# Reading a nanobody interface on a DUF2794 protein

The target is a DUF2794 domain-containing protein, and the binder is a nanobody. The modelled site spans a helical stretch of the target, neighbouring strands and nearby loops.

Target sequence: MNLTPEDADPSENRAAARNTAAAPNRVTFDRLELNRILNLYGRMVANGEWRDYSIDFLRDRAVFSVFRRASEVPLYRIEKDPRLARKQGMYSVISATGLILRRGHELERVLLVIAPKPALV

Starting nanobody: EVKLVESGGGLVQPGGSLRLSCAASGFTFRNGAMGWYRQTPGKQRDLVADIIGEISPKYGDSVKGRFTISRDNTKNTVYLQMNSLKPEDTAVYYCARLLYYDGGAVDYWGQGTQVTVSS

Here is the predicted structure of the unmutated complex.
């Protein structure tokens, strides 16, 4: 279920983080969260809107950054911050300028702010 | 330009082991979704294993317990350790960068490396 390895060498991706009974020192996305985010990403790549992404696991949050091109400035950031879980929600979408476009408790609903519109024909 | 270059394939006897490597460049590799697929002639490419960030890898049923996927973010490399190889593991093995892992959508493919298990 939880696999929270650190930025450790690959020789023991298990051992260092230890599966990890060791105290979790980083926030991660779980597989269901990543599946939802990557499904959105795939649709946006197919529409030609996004080209690259990065994932960072930080001590206080996990960040999925989306890029229109190989630039240094993300177009959007999708964040998970557990400190906000009992407030307005731990998931957010943040624009390139730092504006919080949506925050909430349910990742799927938060992602709707940047979901592709149907554009057939 | 995205490049995925596989290496480590070859001929091995049943019960043997091989380690495949996939060197990646041209995109932000760290923690991204990567996978290994394999294909036999006349069939579709099948997922062998995927790895997303540092969460538990997912494996195809026929390789569970025998194959291990891993990554080294400092070398931009994904590995597939293949143990207890069987003739049915014979295939071309492809490294892939994934758009998402459960729908089969692949962003970029490598050129492939041949693995042959022959008794």
């Amino acid at each position: 279920m939880n696999l929270t390895p650190e930025d450790a060498d690959p020789s023991e991706n298990r051992a260092a983080a230890r599966n990890t009974a060791a105290a979790p020192n980083r926030v991660t996305f779980d597989r269901l969260e990543l599946n939802r985010i990557l499904n959105l990403y795939g649709r946006m790549v197919a529409n030609g809107e996004w080209r690259d992404y990065s994932i960072d696991f930080l001590r206080d949050r996990a960040v999925f950054s989306v890029f229109r091109r190989a630039s240094e400035v993300p177009l959007y950031r999708i964040e998970k911050d557990p400190r906000l879980a009992r407030k307005q929600g731990m998931y957010s979408v943040i624009s390139a300028t730092g504006l919080i476009l949506r925050r909430g408790h349910e990742l799927e609903r938060v992602l709707l702010v940047i979901a592709p519109k149907p554009a057939l024909v | 330009e995205v490049k995925l270059v596989e290496s480590g394939g070859g001929l091995v006897q049943p019960g043997g082991s091989l380690r495949l490597s996939c060197a990646a460049s041209g995109f932000t590799f760290r923690n991204g979704a990567m996978g290994w697929y394999r294909q036999t002639p006349g069939k579709q490419r099948d997922l062998v294993a995927d790895i997303i960030g540092e969460i538990s890898p997912k494996y195809g049923d026929s390789v569970k317990g025998r194959f291990t996927i891993s990554r080294d973010n400092t070398k931009n490399t994904v590995y597939l350790q293949m143990n207890s190889l069987k003739p049915e593991d014979t295939a071309v093995y492809y490294c892939a960068r994934l758009l998402y892992y459960d729908g089969g959508a692949v962003d970029y493919w490598g050129q492939g490396t041949q693995v042959t298990v022959s008794s």

All structures and outcomes here are computed predictions, and none is a measurement. Residues are numbered sequentially along each chain, not by an antibody scheme. Each trial makes replacements in the current lead, the best design so far, and is compared with it. CDR1, CDR2 and CDR3 are the nanobody's binding loops.

## Trial 1

Problem: Binder G32 in CDR1 only grazes target Y53, while binder I55 in CDR2 rests against target R31. What do G32R and I55V do together?

Solution: The variant comes out ahead in the prediction and becomes the current lead. In a shifted pose, R32 forms a salt bridge with target D52 and both hydrogen-bonds to and lies against target Y53. Binder R97 gives up its contacts with those two residues, and V55 just brushes target F29. Arginine plausibly suits an acid beside an aromatic ring, but either replacement could account for the gain.

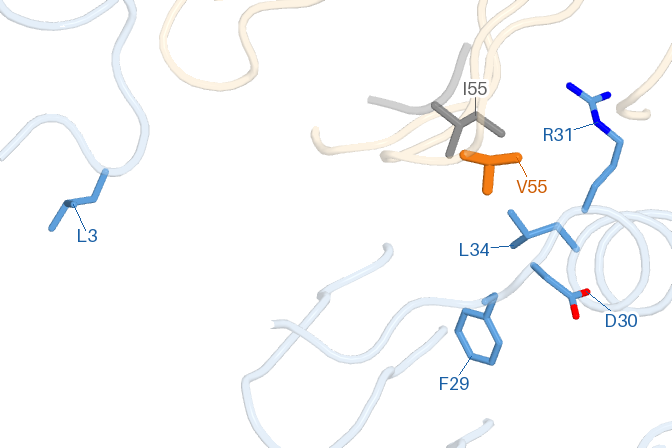
I55V near target F29, D30, R31 and L34, with the old side chain gray, the new one orange and target residues blue. Here and below, any dashes link polar atoms that lie close in one sampled model; the discussion ignores those that don't recur across predictions.

## Trial 2

Problem: Binder V55 brushes target F29. In CDR3, Y100 leans on target L38, which Y101 scarcely reaches. How do V55P, Y100N and Y101L fare?

Solution: The modelled interface improves, and all three are carried forward. N100 hydrogen-bonds to target N39 and L101 meets target R31, while P55 has no stable partner and binder L99 leaves target G42. Smaller side chains may fit this helix better than two tyrosines, though their contributions are not separated.

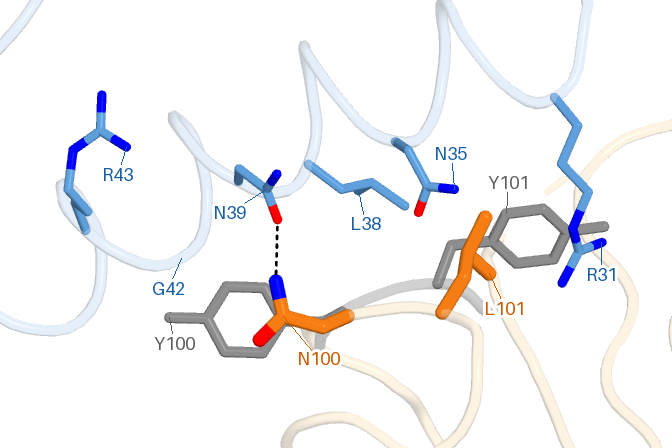
Y100N and Y101L beside target R31, N35, L38 and N39.

## Trial 3

Problem: Binder T28 in CDR1 hydrogen-bonds to target D52 through both backbone and side chain, and touches target S54. What follows from T28L?

Solution: The replacement is expected to help and joins the current lead. L28 keeps the backbone bond and nestles among target D52, Y53, S54, F67 and A70, while binder P55 gains contact with target L34. Covering this partly nonpolar patch probably outweighs the loss of threonine's hydroxyl bond.

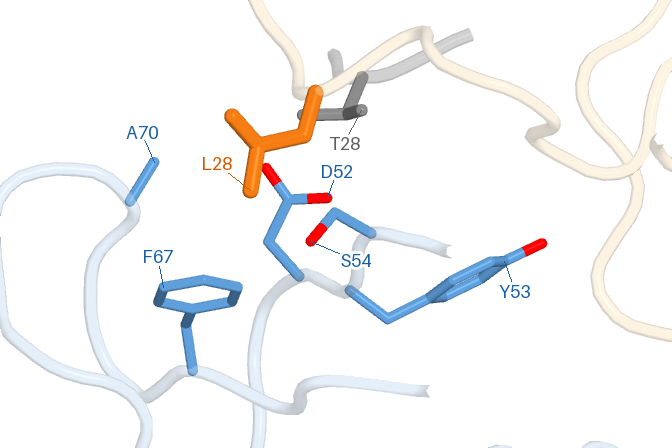
T28L among target D52, Y53, S54, F67 and A70.

## Trial 4

Problem: Binder R32 engages target D52 and Y53. In CDR2, the S56 backbone hydrogen-bonds to target R31, which K58 grazes. What happens with R32E, S56F and K58I?

Solution: The variant falls far behind in the prediction, so the current lead stays. No reliable pose emerges. Repulsion between E32 and target D52 is a reasonable guess, but the other replacements may also contribute.

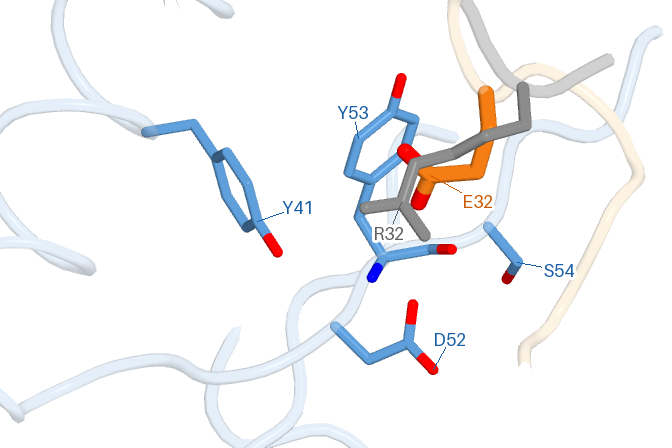
R32E, laid onto the earlier design's pose, near target Y41, D52 and Y53.

## Trial 5

Problem: In CDR2, binder G53 hardly reaches target F57, and P55 sits against target D30, R31 and L34. How do G53L and P55I compare?

Solution: The modelled interface deteriorates, and neither is kept. L53 reaches target I55 and F57, but the new isoleucine only skims proline's former partners. As the pose shifts, binder N31 gains contacts with target Y53 and S54, while L28 loses its backbone bond and its contacts with target Y53 and F67. Added bulk in CDR2 may lever L28 out of place.

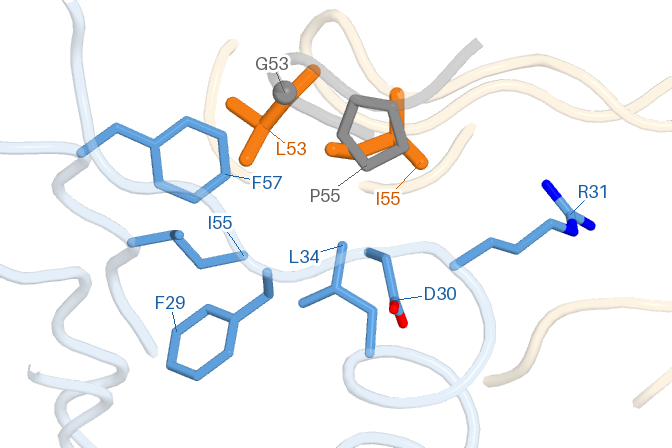
G53L and P55I near target D30, R31, L34, I55 and F57.

## Trial 6

Problem: Binder L28 covers the patch around target F67, the A33 backbone hydrogen-bonds to target Y53, and I51 in CDR2 has no lasting target contact. What comes of L28Y, A33Y and I51M?

Solution: This is a poorer predicted binder and is set aside. Y28 no longer reaches target Y53 or A70, and Y33 loses the backbone bond. The shifted pose also removes hydrogen bonds from binder S56 and N100 and brings K58 near the like charge of target R31. The two rings may be too large for their places.

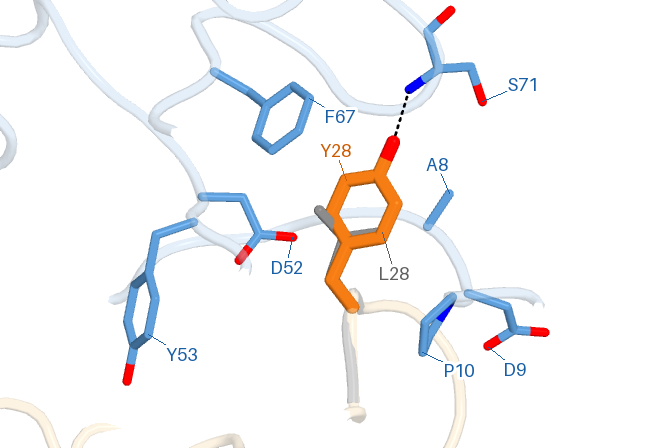
L28Y, with the old binder laid onto the new pose, near target D52, Y53 and F67.

## Trial 7

Problem: Binder P55 contacts target D30, R31 and L34, while L101 lies against target R31 and N35. What is the effect of P55E and L101K?

Solution: The pair is expected to hurt badly and is dropped. The complex cannot be modelled with confidence, so contacts offer no explanation. Burying new charges where nonpolar side chains sat may be costly.

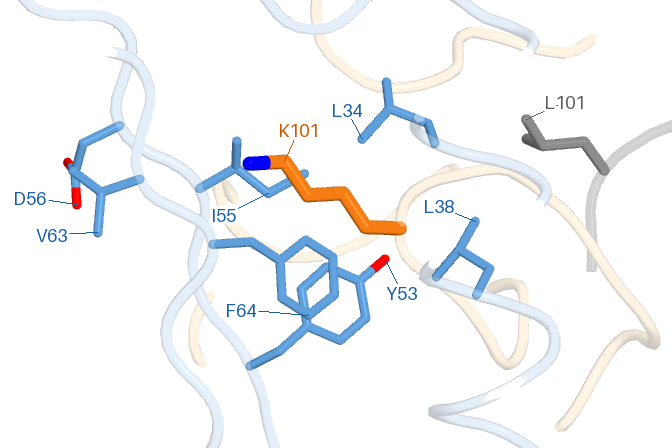
L101K, laid onto the earlier design's pose, with target L34, L38, Y53 and I55.

## Trial 8

Problem: Binder A33 in CDR1 holds target Y53 through a backbone hydrogen bond. How does A33D fare?

Solution: It comes out far behind in the prediction and is not kept. There is no dependable pose to inspect. With the backbone so close to the target, there is probably little room or water for a charged side chain.

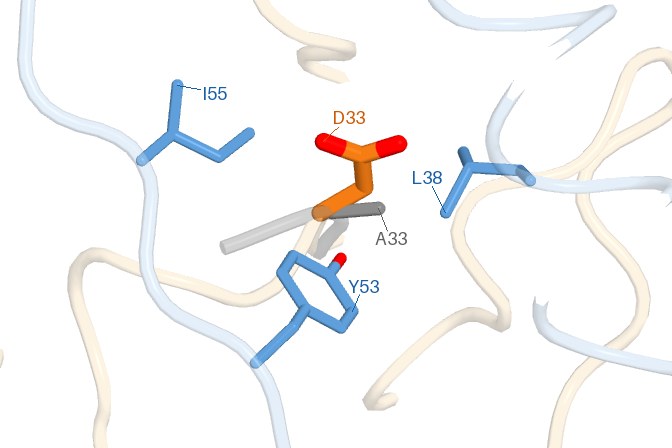
A33D, laid onto the earlier design's pose, near target L38, Y53 and I55.

## Trial 9

Problem: Binder P55 rests on target D30, R31 and L34, where a loop meets the helix. What does P55Q do?

Solution: The prediction is essentially unchanged, and the current lead keeps proline. Q55 touches target D30 and hydrogen-bonds to the backbone of target F29. Meanwhile, binder E54 leaves target T28 and binder N100 loses its bond to target N39, so gains and losses may cancel.

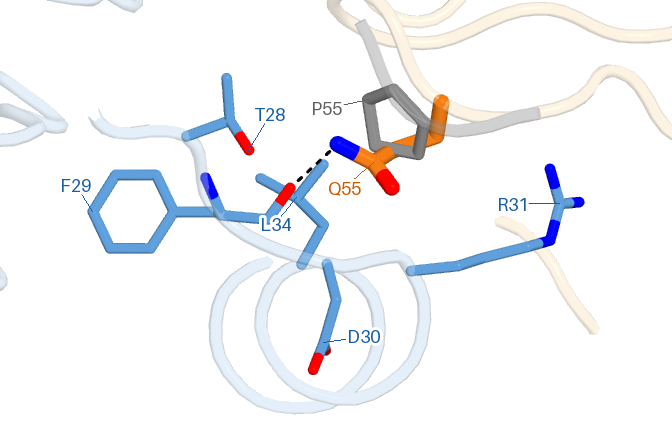
P55Q beside target F29, D30, R31 and L34.

## Trial 10

Problem: Binder R32 pairs with target D52 and also hydrogen-bonds to and lies along target Y53. What happens with R32Y?

Solution: The modelled interface deteriorates sharply, and arginine stays. Y32 still meets target Y53 and hydrogen-bonds to target Y41, but the salt bridge is gone. Binder L28 loses target Y53, and P55 loses target L34. The ring likely disturbs nearby packing while offering the acid no countercharge.

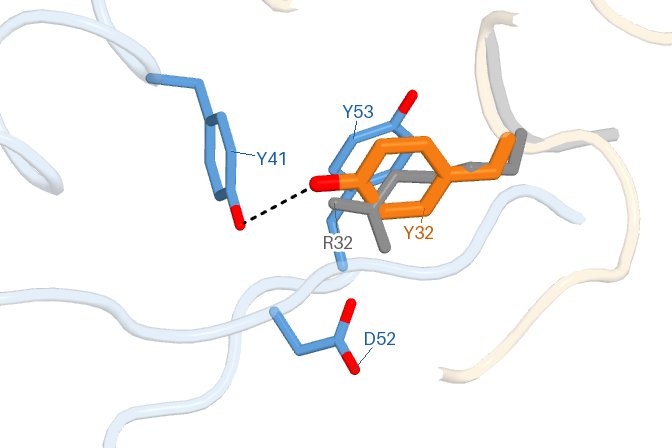
R32Y near target Y41, D52 and Y53.

## Trial 11

Problem: Binder E54 in CDR2 lies against target T28 and F57. How does E54Y compare?

Solution: The two designs are about level in the prediction, so the current lead stands. In a shifted pose, Y54 keeps both partners and adds target A23, while binder N100 loses its bond to target N39. This position seems to accommodate either an acid or a ring.

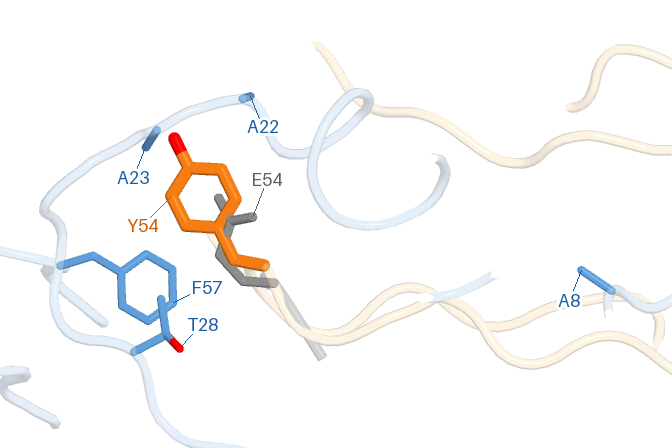
E54Y near target A23, T28 and F57.

## Trial 12

Problem: Binder L28 touches target D52, Y53, S54, F67 and A70, whereas I51 and Y59 in CDR2 lack regular target partners. What do L28R, I51N and Y59K do?

Solution: The variant comes out behind in the prediction and is discarded. R28 hydrogen-bonds to the backbone of target S71 but misses target Y53 and A70. The pose moves, and binder E54 and P55 lose packing. Arginine may cover the patch less well, or the other replacements may unsettle CDR2.

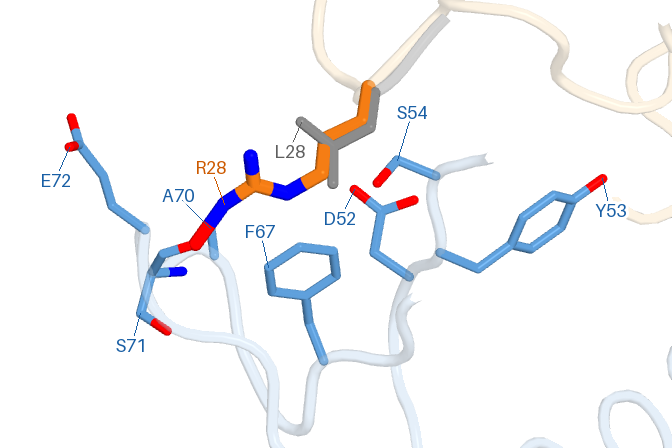
L28R among target D52, Y53, F67, A70 and S71.

## Trial 13

Problem: Binder R32 offers a charge to target D52, and a hydrogen bond and packing to target Y53. What follows from R32M?

Solution: The result is a much poorer predicted binder and is not adopted. M32 retains only the packing. The pose shifts, and binder L28 loses its backbone bond and its contact with target Y53. Binder R97 takes over the salt bridge to target D52, which apparently does not compensate.

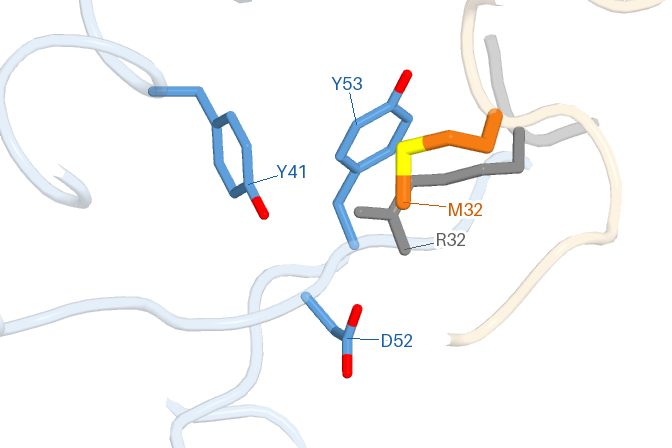
R32M beside target Y41, D52 and Y53.

## Trial 14

Problem: Binder N31 hydrogen-bonds to the backbone of target I55 and touches target F57. R32 engages target D52 and Y53, and L101 meets target R31 and N35. How do N31Y, R32F and L101F fare?

Solution: They are expected to hurt greatly, and none is kept. The prediction settles on no trustworthy pose. Exchanging two polar CDR1 side chains for rings may break their bonds to the strand, but no single cause is isolated.

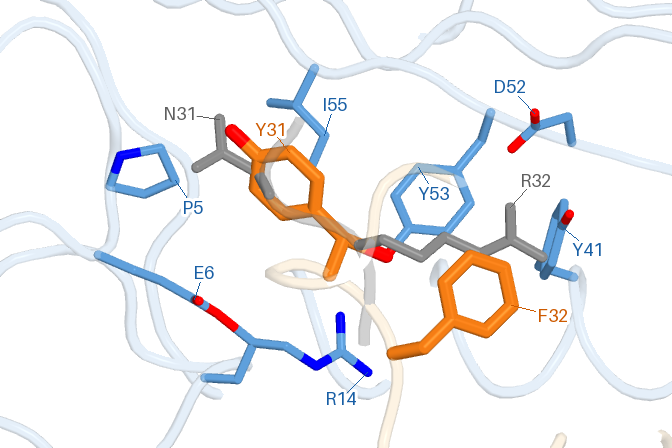
N31Y and R32F with target Y41, D52, Y53 and I55.

## Trial 15

Problem: Binder R32 contacts target D52 and Y53, while I52 in CDR2 rests on target L34 and I55. What comes of R32N and I52L?

Solution: The variant lands far behind in the prediction, leaving the current lead in place. In a shifted pose, N32 touches target Y53 and bonds to its backbone, and L52 trades target I55 for target R31. Binder R97 pairs with target D52, but D102 loses its salt bridge to target R31 and L28 leaves target Y53. Either replacement might cause this wider disturbance.

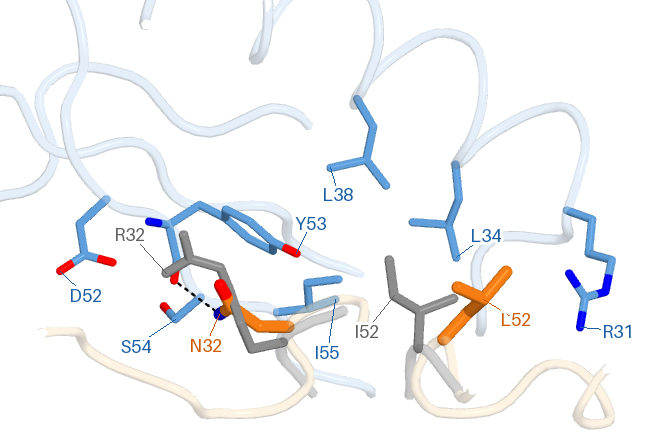
R32N and I52L near target R31, L34, D52, Y53 and I55.

## Trial 16

Problem: Binder R30 in CDR1 and D50 in CDR2 form salt bridges with target D56 and R31, respectively, and the A33 backbone bonds to target Y53. What happens with R30Q, A33G and D50L?

Solution: Predicted binding is far poorer, and all three are dropped. No pose is reliable. Removing two charge pairs is a plausible cause, and glycine may also loosen CDR1.

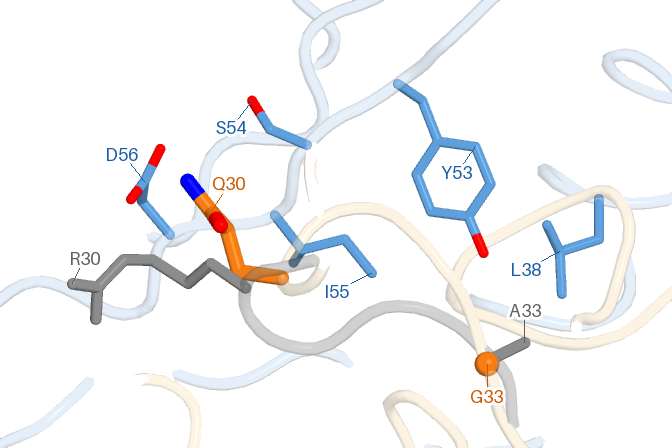
R30Q and A33G, laid onto the earlier design's pose, near target Y53, I55 and D56.

## Trial 17

Problem: Binder R32 holds target D52 and Y53, and L101 leans on target R31 and N35. What is the effect of R32F and L101Y?

Solution: The modelled interface deteriorates severely, and the current lead is retained. The binder's placement is uncertain. Phenylalanine may share the difficulty tyrosine has at position 32, although L101Y could contribute.

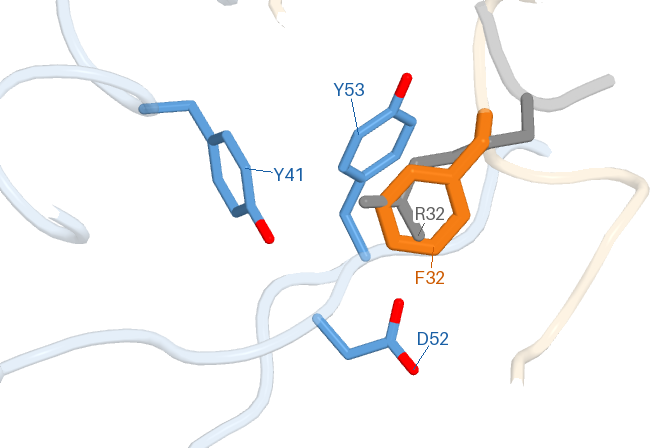
R32F, laid onto the earlier design's pose, beside target Y41, D52 and Y53.

## Trial 18

Problem: Binder L28 fills the patch around target F67, K58 grazes target R31, and L101 contacts target R31 and N35. How do L28T, K58Y and L101F compare?

Solution: The variant is a far poorer predicted binder and is set aside. Binder T28 bonds to target D52 and touches S54, but lacks leucine's backbone bond and broad packing. Y58 hardly meets target R31, and F101 lies on target R31 and L34. The pose shifts, costing binder I52, E54 and P55 contacts. Given trial 3, losing leucine probably explains part of the decline.

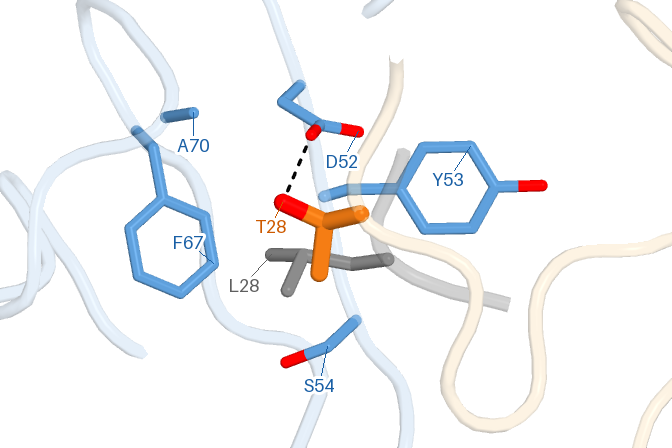
L28T among target D52, Y53, S54, F67 and A70.

## Trial 19

Problem: Binder R32 engages target D52 and Y53, and P55 sits on target D30, R31 and L34. What do R32G and P55V do?

Solution: The variant comes out ahead in the prediction and becomes the current lead. G32 only brushes target Y53, and V55 rests on target D30 and R31. In the shifted pose, binder R97 pairs with target D52 and E54 with target R26. Against this, binder S56 and N100 lose hydrogen bonds, E54 leaves target T28, and K58 nears the positive target R31.

The R97 bridge cannot be the whole explanation, since it also forms with M32 and N32. Glycine may leave room for it without dislodging L28. Trial 1 improves with the opposite replacement at position 32 and also introduces V55, so valine may matter, but it is never tested alone.

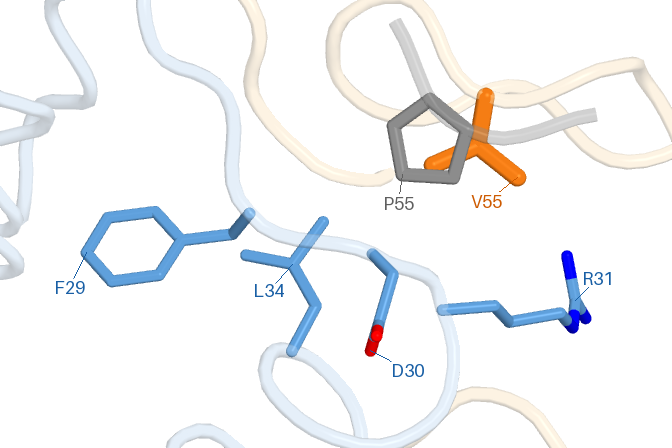
P55V beside target F29, D30, R31 and L34.

## What this target wants from a binder

The best design overall comes from trial 19: EVKLVESGGGLVQPGGSLRLSCAASGFLFRNGAMGWYRQTPGKQRDLVADIIGEVSPKYGDSVKGRFTISRDNTKNTVYLQMNSLKPEDTAVYYCARLLNLDGGAVDYWGQGTQVTVSS

It differs from the start by T28L, I55V, Y100N and Y101L, and is a far better predicted binder with a confidently modelled interface.

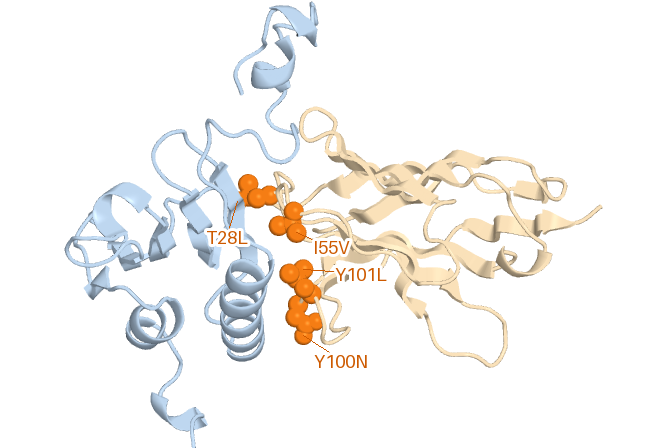
The final complex, with the target pale blue, the binder pale orange and side chains that differ from the start as orange spheres.

Along the target's strands, the predictions favor leucine at binder position 28, covering the patch around target Y53, F67 and A70. This is the only gain isolated to one replacement. They also favor keeping binder N31 and a small, uncharged A33, which hydrogen-bond to target I55 and Y53.

The favored designs give target D52 an arginine partner, either binder R32 or, with glycine at 32, R97. Every other residue tried at 32 belongs to a variant far behind in the prediction. In the best design, binder acids D50 and D102 pair with target R31, and E54 pairs with target R26.

Along the helix, the predictions favor aliphatic side chains: binder I52 and L101 against target L34 and L38, and L99 against target Y41, G42 and V45. Position 55 appears more tolerant, with valine in the best design and glutamine about level with proline.

The predictions argue against an acid at 33 and against tyrosine or methionine at 32. Less certainly, because the replacements come in groups, they disfavor rings elsewhere in CDR1, bulk at 53, new charges at 55 and 101, and removal of the salt bridges at 30 and 50.